# Substitutions in a nanobody against a KOW domain-containing protein

The surface this nanobody covers on its target, a eukaryotic KOW domain-containing protein, is a patch of short strands and loops where lysines and acidic residues mix with hydrophobic side chains.

Target: MHVKVGDTVKVISGNDKGKIGEVTTVMKHNSKIVVKDINLKTKHVKSREEDEQGRIIKIEAPIHSSNVMLYSKEKNVASRVGHKTLDNGKRVRYLLKTGEIIDSAENWKRAVKEKEKSTEVAAAA

Starting nanobody: QVQLQESGGGLVQPGGSLRLSCAASGFTISKNFMYWVRQAPEKGLEWVSTIDEQRGDTYYKDSVKGRFTVSRDNAKNTLYLQMNSLKPEDAAQYYCAANITRGGKDREYRGQGTQVTVSS

A model of the two together, with the target as the first chain:
């Protein structure tokens, strides 16, 4: 699956076509994603008490990952992704249209921190 | 030191043509993604066109496809944007750009830009 939590995406098909949002959940099993403010459904939440009203909430329902493309907010462009190996050996995603590394500094820092933790334990031993 | 310098902008009538040039130094353009972005007054940056680092595959914003052609001369380390059938909506400051990745960090480099004005 080409999409990860935290990615900015543009919806390219369906009722929400053209909308841009951030991926909040990835469901790898069925190739579905949840995108903030996209595919909102009304849900009635039942009250357990007889004298209390149920609640109506809106919740983002999953959409198939094939319905989105990654999006560069800075350059206002949707793009397919590629993969490349950096000079430090890490494999990253990048936007084909801009060369932007999608694995942001924050995401990259999280991935590096987890890998350094494993490597640091091995080196100390 | 990475440097990008754009040239070739100017004033042109609707339907006219301009060819923008971008001289690069401090890196090899054929080994990096090169692209053009533009910015009209009080607007954000807008991607226009890209040439791929490997095979030189080209990509265009839908509104310029068929009118603009991006190319490069690797011997001169220079990127070009041929703009034909110019429209008032194409008026903007045009920037040549590269994303260069070092040590797991990408950084965009842009030149100072060249102004394209389309008016009668």

All structures and binding outcomes here are computed, not measured. Numbering runs sequentially along each chain and follows no antibody scheme. Each mutant is made from the current lead, initially the starting nanobody.

## N99S and G104S

Would the CDR3 mutant N99S/G104S be a stronger or a weaker candidate for binding?

Prediction: Weaker, it seems. Neither it nor the starting nanobody can be placed reliably on the target, so contacts offer no explanation. Both substitutions are dropped.

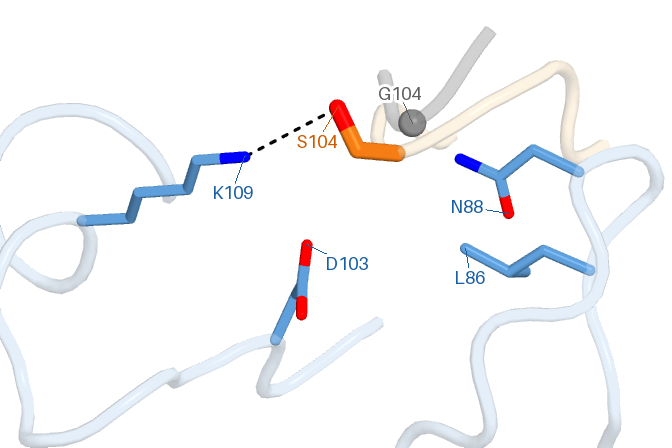
G104S near target Leu86 and Asn88, with the old binder overlaid on the new pose (old side chain gray, new orange, target residues blue). The close-ups each come from a single predicted structure, whose polar contacts are dashed; a bond that most other predictions lack is treated as absent in the text.

## T50E and G104W

Would one anticipate T50E/G104W to bind less well than the current lead?

Prediction: Yes, weaker binding is anticipated. CDR2 gains a negative charge and CDR3 a bulky ring, but the pose remains uncertain and neither can be singled out. The starting nanobody stays the lead.

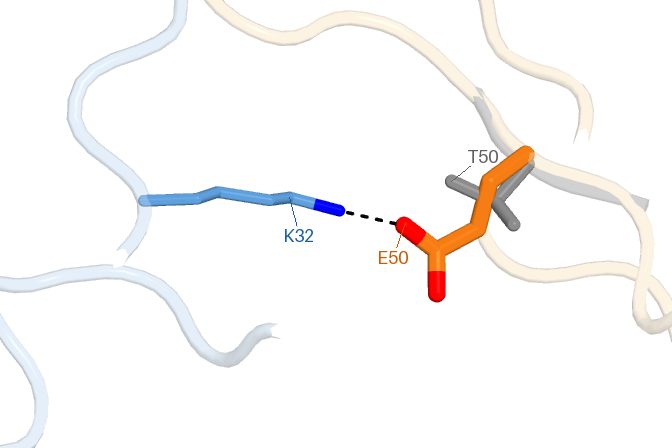
T50E near target Lys32, with the old binder overlaid on the new pose.

## G104S

Imagine a mutant differing from the current lead only by G104S. How would its affinity compare?

Prediction: Higher. A pose now emerges, with Ser104 of CDR3 grazing target Leu86 and Asn88. Such light contact suggests that serine may help partly by making the loop less flexible. It also points to N99S as the liability in the earlier pair. G104S is carried forward.

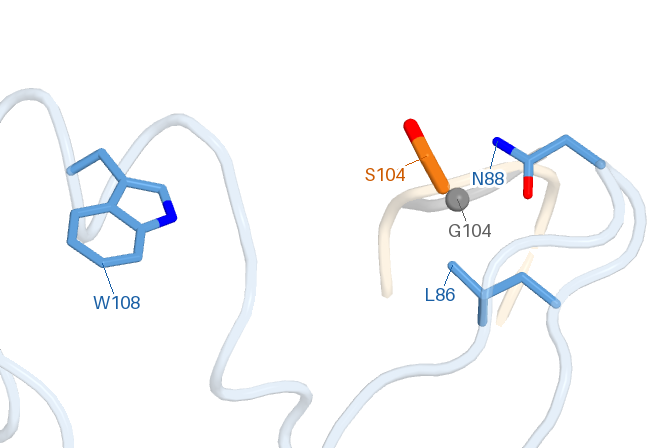
G104S with target Leu86, Asn88 and Trp108.

## Y59E

Would Y59E leave the nanobody binding any differently?

Prediction: Yes, more weakly. Tyr59 of CDR2 only brushes target Leu96, yet with glutamate the binder has no dependable pose. A carboxylate may be a poor neighbour for that leucine. Tyr59 stays.

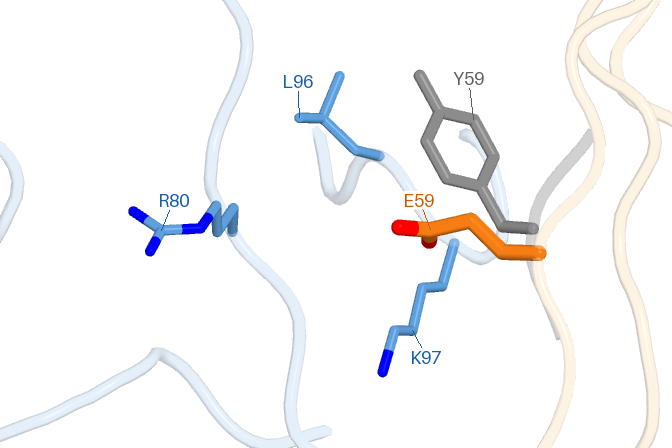
Y59E with target Arg80, Leu96 and Lys97.

## Y59A and K105Y

Is Y59A/K105Y beneficial, detrimental or neutral?

Prediction: Neutral. In CDR2, alanine gives up the light touch on target Leu96. In CDR3, Lys105 skims target Ile101, whereas Tyr105 rests against target Trp108. The changes may cancel, or both may matter little. Neither is kept.

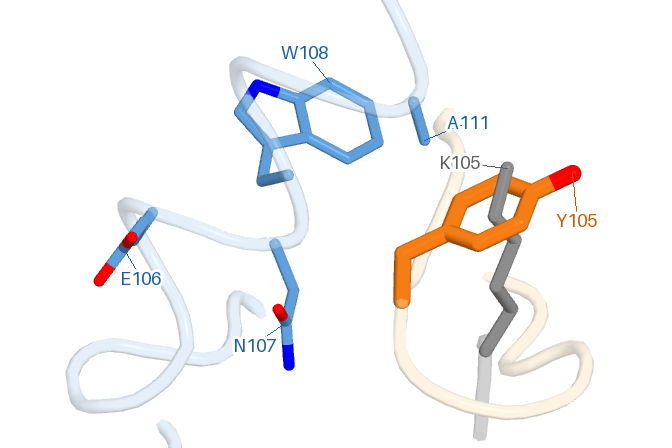
K105Y with target Glu106, Asn107 and Trp108.

## E53D and D106S

Does E53D/D106S improve affinity for the target?

Prediction: Yes, computed affinity improves. Position 53 in CDR2 makes no lasting contact with either side chain. In CDR3, Asp106 lies against target Glu100 and Ile101 and hydrogen-bonds to the latter's backbone, while serine keeps only the Ile101 packing. Binder Leu45 and Ser104 gain packing against target Glu74 and Asn88, respectively, and binder Asn99 loses its hydrogen bond to the target Gly99 backbone.

Removing a negative charge beside target Glu100 may relieve repulsion, though neither substitution is tested alone. Both are carried forward.

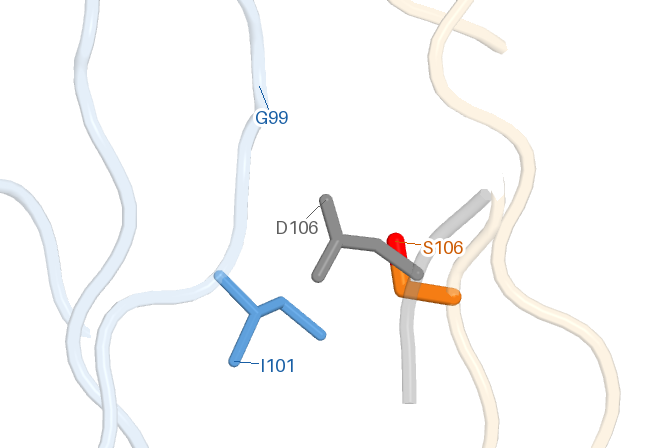
D106S near target Gly99 and Ile101, with the old binder overlaid on the new pose.

## G103R and K105N

Would the CDR3 mutant G103R/K105N be a stronger or a weaker candidate?

Prediction: Weaker, it seems. Like glycine, Arg103 merely grazes target Leu86 and Asp87, adding a touch on Asn88 but no salt bridge. Binder position 105 has no persistent contact before or after, and framework Leu45 leaves target Glu74. The added bulk appears to buy little, and the lead is unchanged.

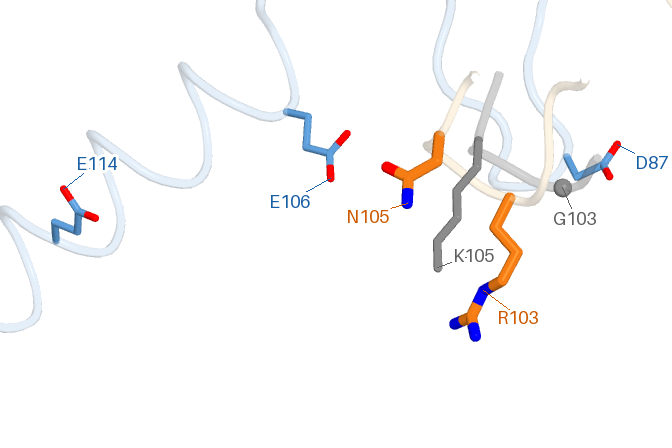
G103R and K105N with target Asp87, Glu106 and Glu114.

## T101S

Would one expect T101S to bind less well than the current lead?

Prediction: Yes, weaker binding is expected. Thr101 of CDR3 hydrogen-bonds to target Lys84, whereas serine only brushes Lys84, Leu86 and Ile101. The pose shifts, and binder Leu45 loses target Glu74. Threonine's methyl group may help hold its hydroxyl in position. Thr101 stays.

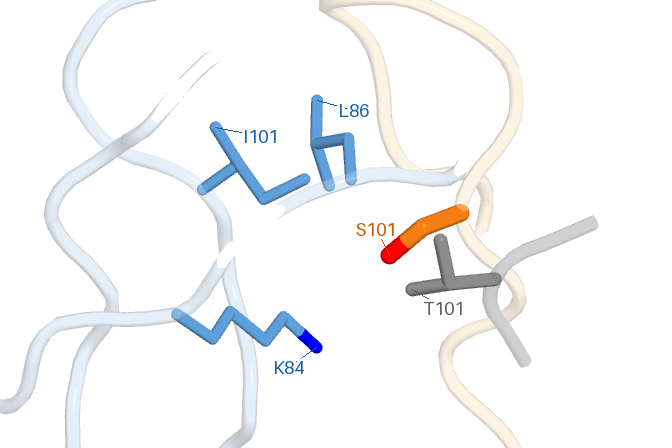
T101S with target Lys84, Leu86 and Ile101.

## S106M

Suppose the only substitution is S106M. How would affinity compare?

Prediction: Lower. This CDR3 methionine reaches target Glu100 as well as Ile101, and binder Asp53 gains a salt bridge to target Lys84. However, binder Phe33 trades target Tyr94 for Lys97, while binder Tyr35 and Leu45 lose target Thr98 and Glu74, respectively. The longer side chain may unsettle packing elsewhere. Ser106 stays.

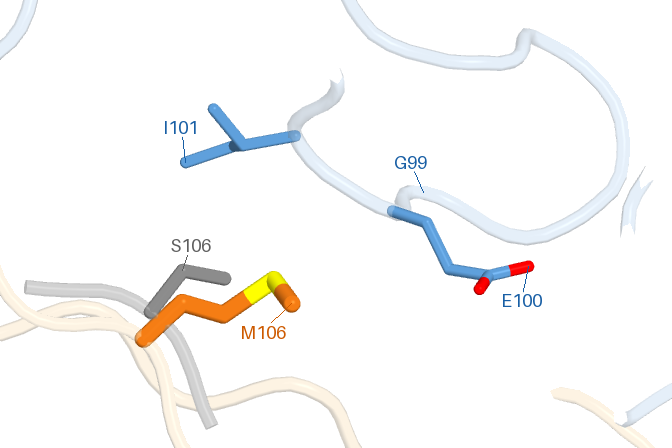
S106M with target Gly99, Glu100 and Ile101.

## F33I

Would F33I make the nanobody bind any differently?

Prediction: Yes, far more strongly. Both side chains at this CDR1 position sit against target Tyr94, Thr98 and Gly99, so the contacts alone do not explain the gain. Compact, branched isoleucine plausibly fits this junction of strand and loop better than a broad, flat ring. F33I is carried forward.

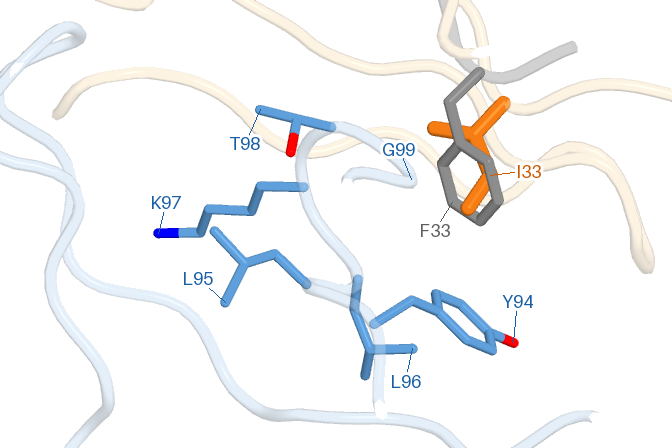
F33I with the target stretch from Tyr94 to Gly99.

## I33F and N99G

Which label fits I33F/N99G: beneficial, detrimental or neutral?

Prediction: Strongly detrimental. In a shifted pose, binder Phe33 leaves target Tyr94 and lies along Leu96 to Gly99. In CDR3, glycine forfeits Asn99's hydrogen bond to the target Thr98 backbone and its packing against target Gly99 and Glu100. Binder Tyr35 loses its packing on target Thr98 and binder Thr101 its bond to target Lys84, although the binder's Gly103 backbone now bonds to target Asp87.

Undoing F33I could alone explain a large loss, so the share of N99G is unclear. Neither is kept.

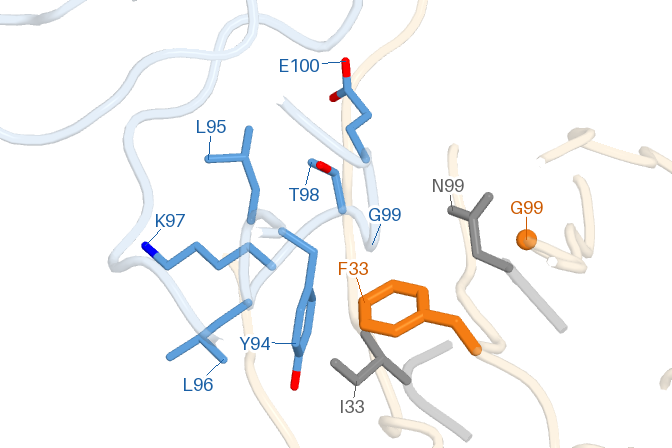
I33F and N99G with target Tyr94 through Glu100.

## Y35H and T101Y

Does Y35H/T101Y raise affinity?

Prediction: No, modelled affinity drops. In CDR1, Tyr35 packs against target Lys75 and Thr98; histidine keeps Thr98 and hydrogen-bonds to Lys75. In CDR3, Tyr101 replaces the hydrogen bond to target Lys84 with packing against Lys84, Leu86 and Ile101 and a bond to the target Gly99 backbone.

The pose moves, and binder Asp53 pairs with target Lys84, but binder Ile33, Ser104 and Arg110 lose their hold on target Thr98, Asn88 and Glu74, respectively. The local gains seem to cost the wider fit, and both substitutions are dropped.

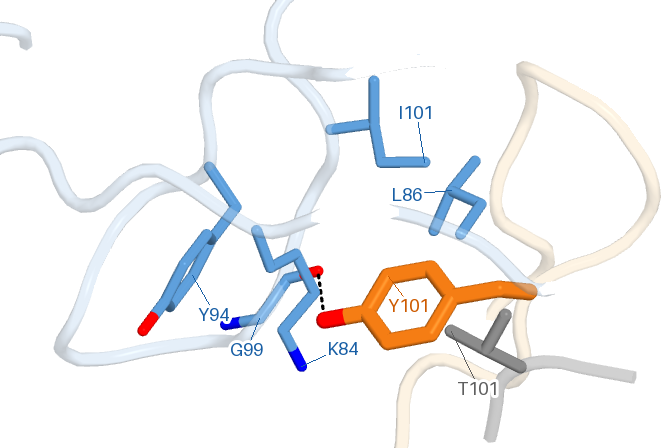
T101Y with target Lys84, Leu86, Gly99 and Ile101.

## I33F and S104G

Would I33F/S104G make a stronger or a weaker candidate?

Prediction: Much weaker, it seems. Binder Phe33 again trades target Tyr94 for Leu96 and Lys97. Ser104's packing against target Asn88 gives way to backbone hydrogen bonds from binder Gly103 and Gly104 to target Asp87. Binder Asn99 loses target Glu100, and binder Thr101 its bond to target Lys84. Both substitutions undo earlier gains, and neither is kept.

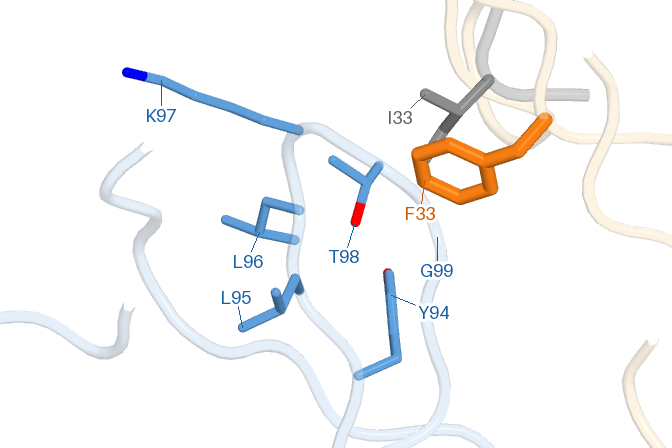
I33F with target Tyr94 through Gly99.

## I33V

Should one anticipate I33V to bind less well than the current lead?

Prediction: Yes, weaker binding is anticipated. Valine still meets target Tyr94, Thr98 and Gly99 but, being one carbon smaller, probably fills the space less well. Binder Trp47 gains packing against target Lys75 and binder Asp53 engages target Tyr94, while framework Arg110 loses its salt bridge to target Glu74. Ile33 stays.

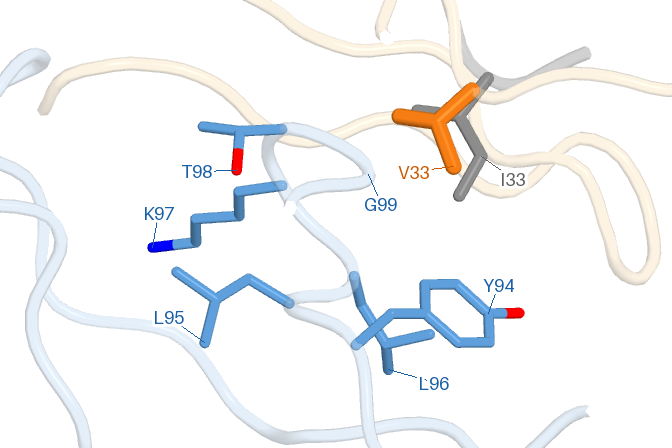
I33V with target Tyr94 through Gly99.

## Y35L

Imagine the current lead with only Y35L added. How would its affinity compare?

Prediction: Lower. Leucine keeps this CDR1 position against target Lys75 and Thr98. Yet binder Ile33 loses target Thr98 and binder Ser104 loses target Asn88, while the binder's Gly103 backbone bonds to target Asp87. Tyrosine's size and shape may support the surrounding fit. Tyr35 stays.

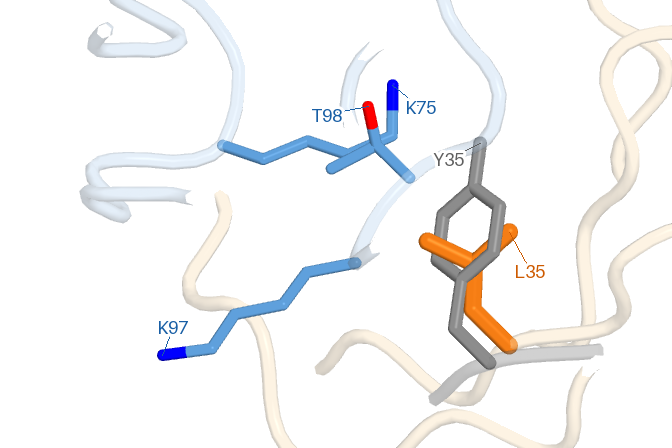
Y35L with target Lys75, Lys97 and Thr98.

## I33V and T101E

Would I33V/T101E leave the nanobody binding any differently?

Prediction: Yes, far more weakly. Binder Val33 keeps target Thr98 and Gly99 but loses Tyr94. In CDR3, Glu101 turns the hydrogen bond to target Lys84 into a salt bridge and lies against target Leu86 and Ile101. Binder Tyr59 gains target Lys97, while binder Arg110 loses its bridge to target Glu74.

I33V alone costs less, so glutamate appears to add harm, perhaps by placing charge against hydrophobic side chains. Neither is kept.

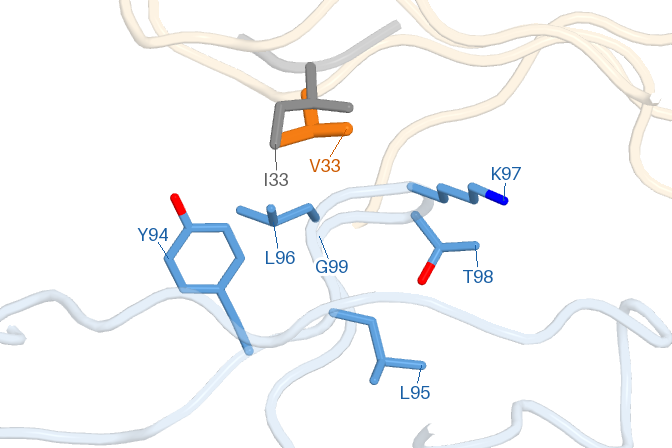
I33V with target Tyr94 through Gly99.

## What the predictions favor

The best design carries F33I, E53D, G104S and D106S. It has a confidently modelled interface and is predicted to bind far better than the starting nanobody.

Final nanobody: QVQLQESGGGLVQPGGSLRLSCAASGFTISKNIMYWVRQAPEKGLEWVSTIDDQRGDTYYKDSVKGRFTVSRDNAKNTLYLQMNSLKPEDAAQYYCAANITRGSKSREYRGQGTQVTVSS

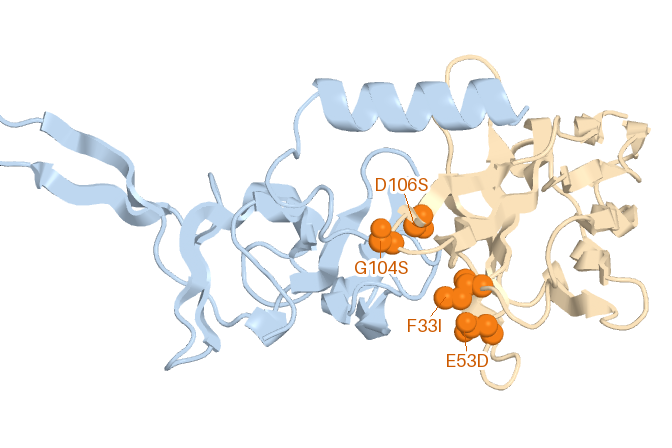
The final complex, with the target pale blue, the binder pale orange and side chains that differ from the start as orange spheres.

In CDR1, the predictions favor isoleucine at position 33, against target Tyr94, Thr98 and Gly99, and tyrosine at 35, against target Lys75 and Thr98. In CDR3, they favor small polar side chains: Asn99 bonding to the target Thr98 backbone, Thr101 bonding to target Lys84, and Ser104 and Ser106 resting on target Asn88 and Ile101.

Around these, binder Val37 and Trp47 meet target Lys75, and binder Trp47 and Thr50 meet target Lys97. Binder Glu108 and Arg110 form salt bridges with target Lys75 and Glu74, respectively, though each also lies near a like charge. None of these supporting positions is varied alone.

The predictions argue against phenylalanine or valine at binder position 33, leucine at 35, serine or probably glutamate at 101, and methionine at 106. They favor preserving the overall fit over adding a hydrogen bond or salt bridge at the expense of existing contacts.